Editing a minibinder against ribosomal RNA large subunit methyltransferase H

The target was bacterial ribosomal RNA large subunit methyltransferase H.

Target sequence: MRMQLLMIGKTRRPEMRAIIDDYVNRIRRSCAIEILEVRDAEAALKKLEANRAATAILLDADGRSFDSNAFAKWLGELRDRGTRQVIFICGNADGFPESLRERVSQRISLSAMTLSHELVRAVLAEQIYRAFAILSGSPYPK

Starting binder sequence: MSEAERRERLRRFARALLRLLARPDAGGEQGDRDEEALFKEYGINPGDREFIAVLSEVMEEES

Backbone model:
């Protein structure tokens, strides 16, 4: 299973970029993962059209809520049924246009909408890392 | 300061942060700047791995 963090708009704050990259590097020990930044939602749609076989998921406040164990279990189920690629779509401060929300049926929520979109990106990366630690039965390293 | 005391301090800040930013007017670019100012004011680095893990835990508890 391969993973992509598809970010609509750049992560501008250097400390946020650094912590996201750190978690992504740690996740690579368990799963192939990359960050892809696109300019806007139209560019995101083009990427999704070019990869229609991928399982695409929006980070959206209206999405399904998970605790860490449930998120790990859900991610493990995707892997176990032979999912080739998972794409997590991270919005900017403006959210998602209807065209993208109509194209992507799966939605998850990690937080209230009050956190900055860059903090939400860091929390996603931390939760994916935590999920693989849970699935492997390894201690969660500091 | 002990590891437990530092983590407790981070948890208190994370809870205060979520309460302050839960107000209806907290979103958007102004909300992003207000959040950044809070981290700076209290001397907490959001790019710290321990803080991100603590924030993640507190968000789960608050849901």
């Amino acid at each position: 299973m391969r993973m992509q963090l598809l970010m609509i708009g750049k992560t501008r704050r250097p400390e946020m970029r650094a912590i996201i990259d750190d978690y992504v590097n740690r996740i690579r020990r368990s799963c192939a993962i990359e960050i892809l930044e696109v300019r806007d939602a139209e560019a995101a749609l083009k990427k999704l059209e070019a990869n229609r076989a991928a399982t695409a998921i929006l980070l959206d406040a209206d999405g399904r809520s998970f605790d860490s164990n449930a998120f790990a279990k859900w991610l493990g189920e995707l892997r176990d049924r032979g999912t080739r690629q998972v794409i997590f779509i991270c919005g900017n401060a403006d959210g998602f246009p209807e065209s993208l929300r109509e194209r992507v049926s799966q939605r998850i929520s990690l937080s209230a909408m009050t956190l900055s979109h860059e903090l939400v990106r860091a929390v996603l990366a931390e939760q994916i890392y935590r999920a693989f630690a849970i699935l492997s039965g390894s201690p969660y390293p500091k | 300061m002990s590891e437990a005391e530092r983590r407790e301090r981070l948890r208190r800040f994370a809870r205060a942060l979520l309460r302050l930013l839960a107000r209806p007017d907290a979103g958007g670019e102004q909300g992003d700047r207000d959040e950044e100012a809070l981290f700076k004011e209290y001397g907490i680095n959001p790019g710290d791995r321990e803080f991100i893990a603590v924030l993640s835990e507190v968000m789960e508890e608050e849901s």

All structures and effects on binding described here were predicted by a computer model, and none was measured in a laboratory.

Round 1 applied L18F+P46V+A53L to the starting binder, the first parent. L18 in helix 1 had touched target L115, P46 in a loop target M16, and A53 in helix 3 target Y140. Predicted binding was far weaker, and the edits were dropped. The variant could not be placed reliably, so crowding by the larger side chains was only a possible cause.

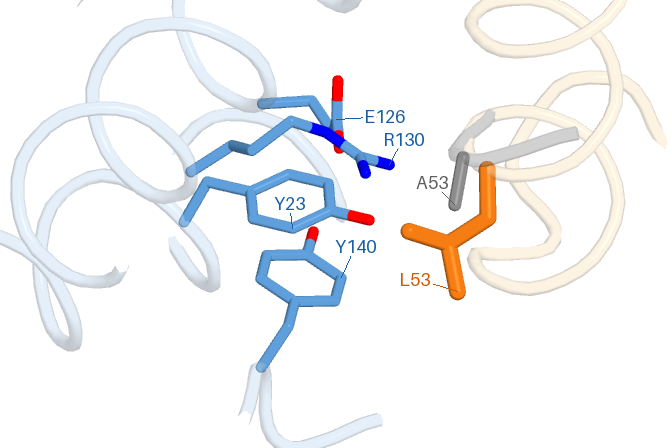
A53L near target Y23, E126, R130 and Y140, with the old side chain gray, the new one orange and target residues blue. Here and below, any dashes link polar atoms that lie close in one sampled model; only those that persist from model to model count as bonds in the text.

Round 2 tried L21F+G27Q. L21 in helix 1 had grazed target T114 and L115, while the loop residue G27 had no lasting contact. Predicted binding hardly changed, and the parent stayed. F21 rested more fully against both target residues and Q27 found no partner, so the added contact brought no evident benefit.

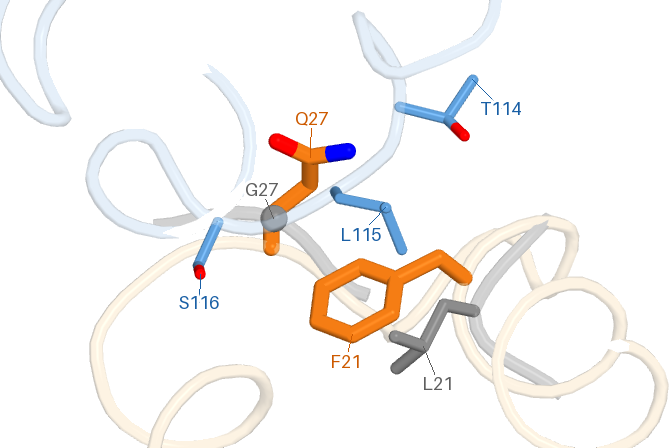
L21F+G27Q with target T114, L115 and S116.

Round 3 tested G47F+I52E. G47, in a loop, had brushed target E15, M16 and I19, and I52 in helix 3 had lain against target Y23, A122 and E126. The pair was expected to hurt badly and was rejected. No dependable binding arrangement emerged. Glutamate may have been repelled by target E126, or the ring may have lacked room.

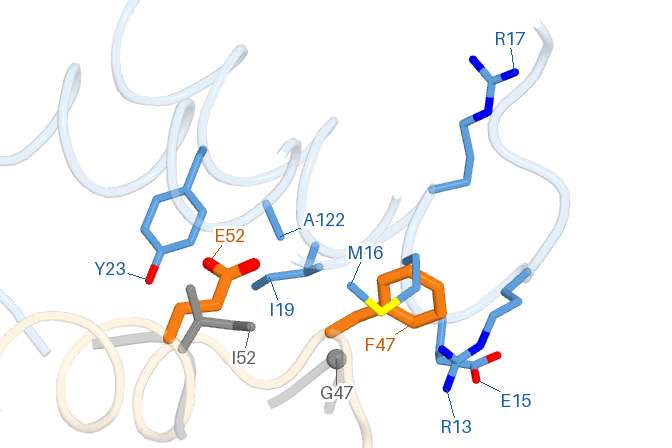
G47F+I52E laid onto the parent's pose, near target M16, I19, Y23 and A122.

Round 4 combined L21F+G27Q+S56V. L21 had only slight contact and G27 nothing steady, whereas S56 in helix 3 had hydrogen-bonded to target E126. The modelled interface improved, and this design became the parent. V56 met target V123, and F21 spread across target T114, L115, S116 and L119, although binder E57 lost its salt bridge to target R130. Comparison with round 2 singled out S56V as the difference in this background, suggesting that nonpolar packing suited the site better than a hydrogen bond.

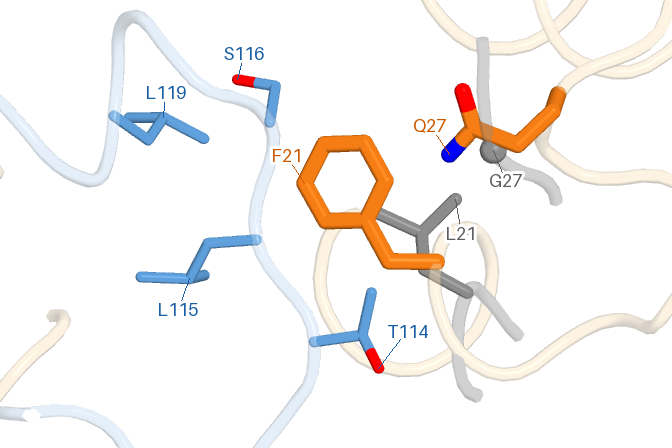
L21F+G27Q with target T114, L115, S116 and L119.

Round 5 introduced F39D+I52V. F39 in helix 2 had covered target R13, E15 and M16, and I52 had touched target I19, Y23, A122, V123 and E126. The variant was far inferior by the score and was discarded. D39 formed only a salt bridge to target R13, while V52 kept the same partners. Losing the ring's broad surface was a plausible cause, though the smaller valine may have contributed.

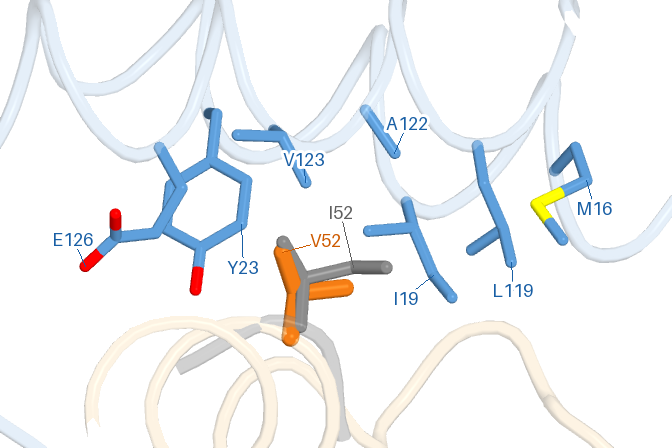
I52V among target I19, Y23, A122, V123 and E126.

Round 6 made the single edit L55F in helix 3, where leucine had just reached target L115, L119 and V123. Predicted binding was stronger, and the edit was carried forward. F55 settled against all three, probably because its ring filled this hydrophobic patch more fully. Binder F21 also exchanged target T114 for M113.

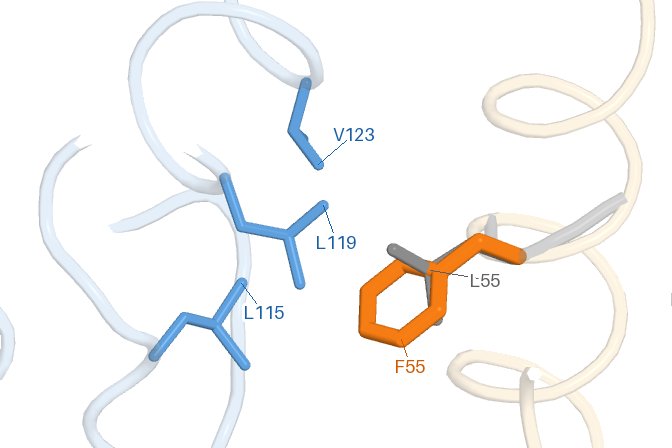
L55F beside target L115, L119 and V123.

Round 7 restored three starting residues with F21L+F55L+V56S. F21 had contacted target M113, L115, S116 and L119, F55 the hydrophobic patch, and V56 target V123. The modelled interface deteriorated sharply, so the parent was kept. Both leucines made only glancing contact, and S56 regained its hydrogen bond to target E126. That bond apparently could not replace the combined nonpolar packing.

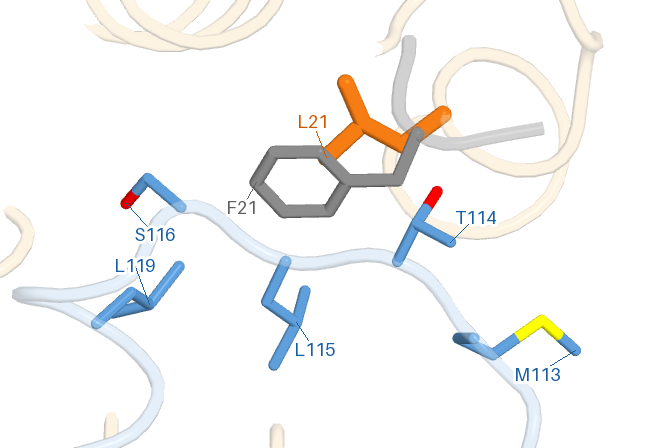
F21L near target M113, T114, L115, S116 and L119.

Round 8 tried L17I+F39Y+F55I. L17 in helix 1 had skimmed target L119, F39 had rested on target R13 and M16, and F55 on target L115, L119 and V123. The variant was about level by the score and was not adopted. All three new side chains touched the target lightly, while binder D32 and E35 gained salt bridges to target R13. These may have offset the lost packing, and a ring at position 55 was evidently dispensable in this combination.

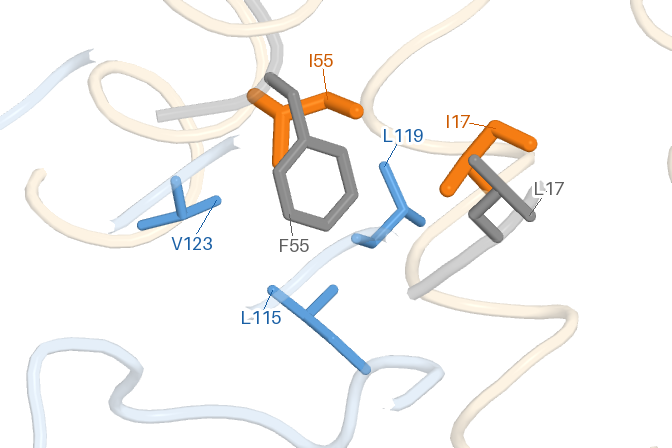
L17I+F55I with target L115, L119 and V123.

Round 9 tested E35L in helix 2, where glutamate had hydrogen-bonded to target S116. Predicted binding was much weaker, and E35 stayed. L35 leaned on target R13 instead, and binder F21 lost contact with target M113 and L115. A leucine side chain cannot hydrogen-bond, and the missing link had probably helped hold the nearby packing in place.

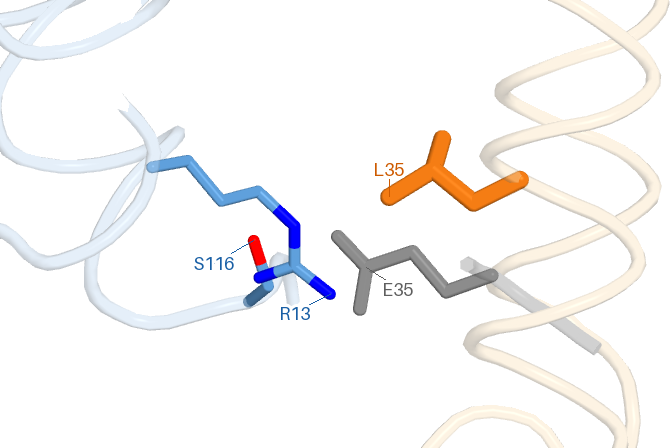
E35L with target R13 and S116.

Round 10 brought F13L+A53S+E60Q. F13 in helix 1 had no stable target partner, A53 had touched target Y140, and E60 in helix 3 had hydrogen-bonded to the backbone and side chain of target S68. The set was expected to hurt and was left behind. L13 remained uninvolved and S53 made only faint contacts, while Q60 kept the bonds and touched target D67. Looser packing at position 53 may have mattered, but no edit was isolated.

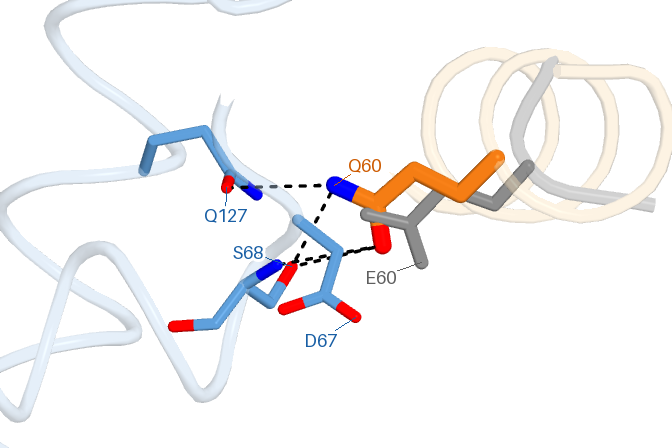
E60Q near target D67, S68 and Q127.

Round 11 made E8A in helix 1, at a residue with no persistent target contact. Predicted binding was essentially unchanged, and the parent remained. A8 had no partner either, which probably explained why removing the charge mattered little.

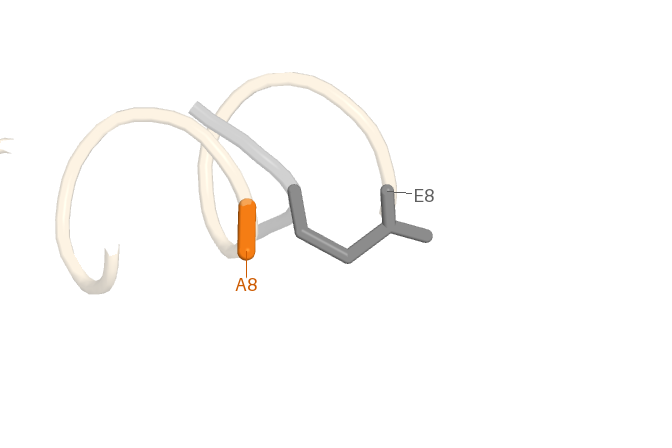
E8A, with no target residue close enough to draw.

Round 12 examined V56T, at the valine that had rested on target V123. The modelled interface deteriorated greatly, and valine was retained. T56 still touched V123 and added packing and a hydrogen bond with target E126, while binder F21 and F39 each lost some contact. Threonine resembles valine in shape, so the likely cost was taking a hydroxyl out of water. Like serine, it made the bond yet fared worse.

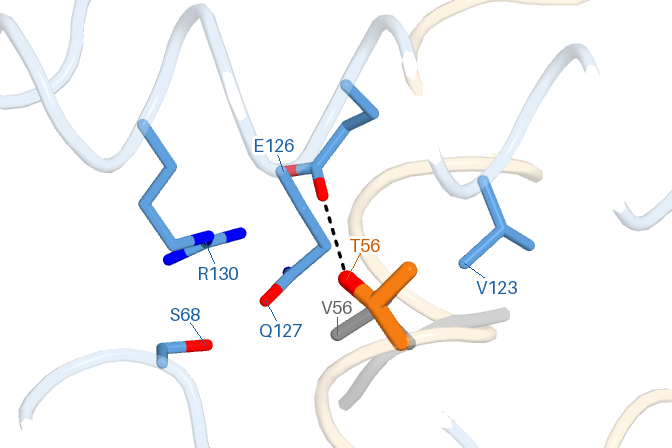
V56T among target S68, V123, E126, Q127 and R130.

Round 13 combined E36I+F39Y+F55N. E36 in helix 2 had grazed target R13, F39 had covered target R13 and M16, and F55 had lain on target L115, L119 and V123. By the score the variant was far inferior, and it was dropped. The model gave no trustworthy placement. Since Y39 had been tolerated in round 8, likelier causes were polar asparagine on the hydrophobic patch or the lost charge at position 36.

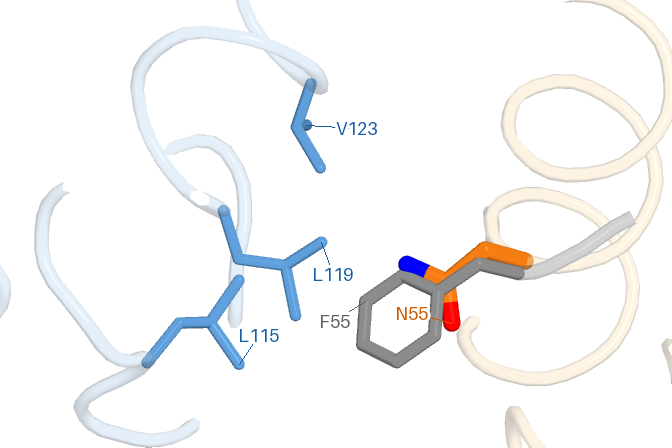
F55N laid onto the parent's pose, beside target L115, L119 and V123.

Round 14 tried M59A+E60Q near the end of helix 3. M59 had touched target S111, and E60 had hydrogen-bonded to target S68. Predicted binding was weaker, so neither edit was kept. A59 made no lasting contact and Q60 scarcely reached S68. Glutamine had held those bonds in round 10, hinting that methionine helped seat this end of the helix.

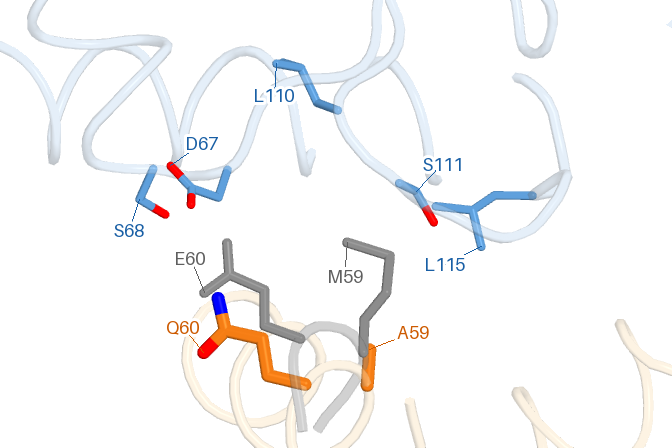
M59A+E60Q with target D67, S68, L110, S111 and L115.

Round 15 tested E50N in helix 3, where glutamate had brushed target K142. The edit was expected to make little difference and was not taken up. N50 touched K142 just as lightly, suggesting a peripheral position whose charge contributed little.

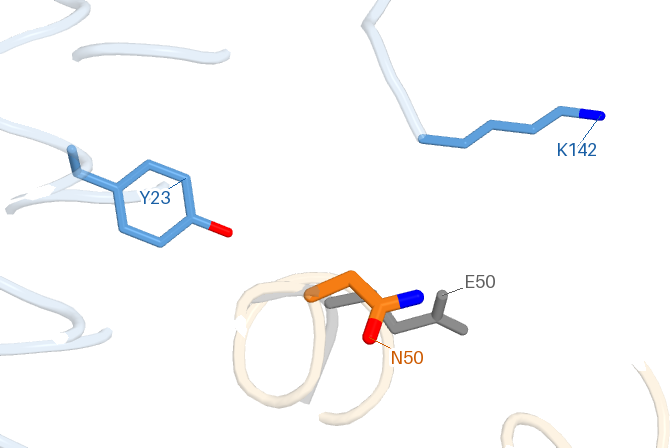
E50N near target Y23 and K142.

Round 16 paired R9L+M59A. R9 in helix 1 had no regular target contact, while M59 had rested against target S111. The modelled interface deteriorated severely, and the parent stood. Neither new residue engaged the target, and binder F39 lost its packing with target R13 and M16. Another setback involving M59A pointed toward the methionine, although R9L could have affected the binder's own helix.

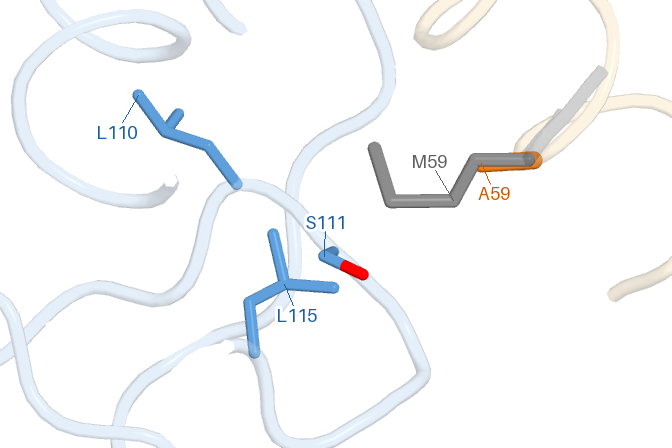
M59A beside target L110, S111 and L115.

Round 17 shortened two acidic side chains with E36D+E57D. E36 had only skimmed target R13, and E57 in helix 3 had no steady partner in the parent. Predicted binding was stronger, and both edits were kept. D36 formed a salt bridge with target R13, D57 bridged to target R130 and K142, and binder V56 gained contact with R130. The shorter, less flexible aspartates probably placed their charges better, though neither could be credited alone.

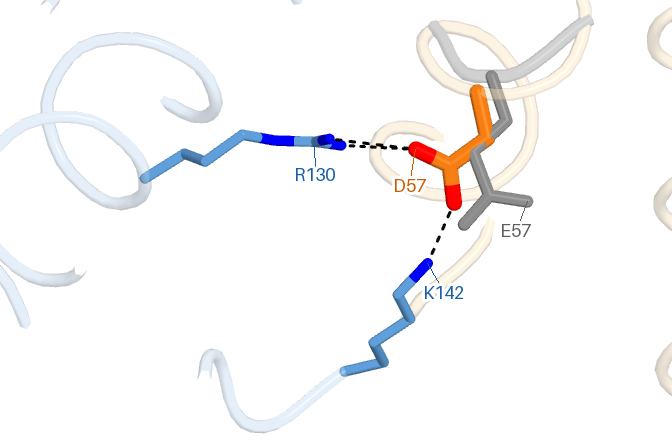
E57D with target R130 and K142.

This design was the best overall. It carried L21F+G27Q+E36D+L55F+S56V+E57D, was far superior to the start by the score, and had a confidently predicted interface.

Final binder sequence: MSEAERRERLRRFARALLRLFARPDAQGEQGDRDEDALFKEYGINPGDREFIAVFVDVMEEES

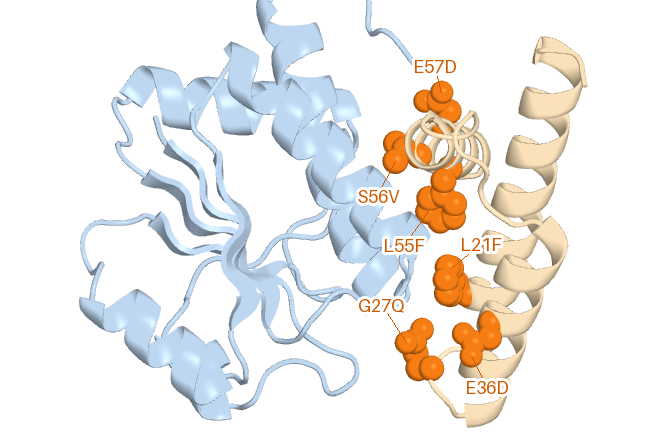
The whole final complex, with the target pale blue, the binder pale orange and side chains that differ from the start as orange spheres.

For this target, the predictions favored a nonpolar center: binder F21 and F55 over target L115 and L119, V56 against target V123, and I52 beside target I19 and A122. At the margins they favored an aromatic residue at binder position 39 near target M16, and keeping A53 by target Y140 and M59 by target S111, although that evidence came from combined edits. The preferred polar links were hydrogen bonds from binder E35 to target S116 and from E60 to target S68, with short acids at binder positions 36 and 57 facing target R13, R130 and K142.

The predictions argued most directly against a hydroxyl at binder position 56 and against trading E35 for leucine. Less directly, they disfavored acidic residues at 39 and 52, asparagine at 55, and trimming 59 to alanine. A new hydrogen bond or salt bridge was not expected to help when it came at the expense of a well-packed nonpolar side chain.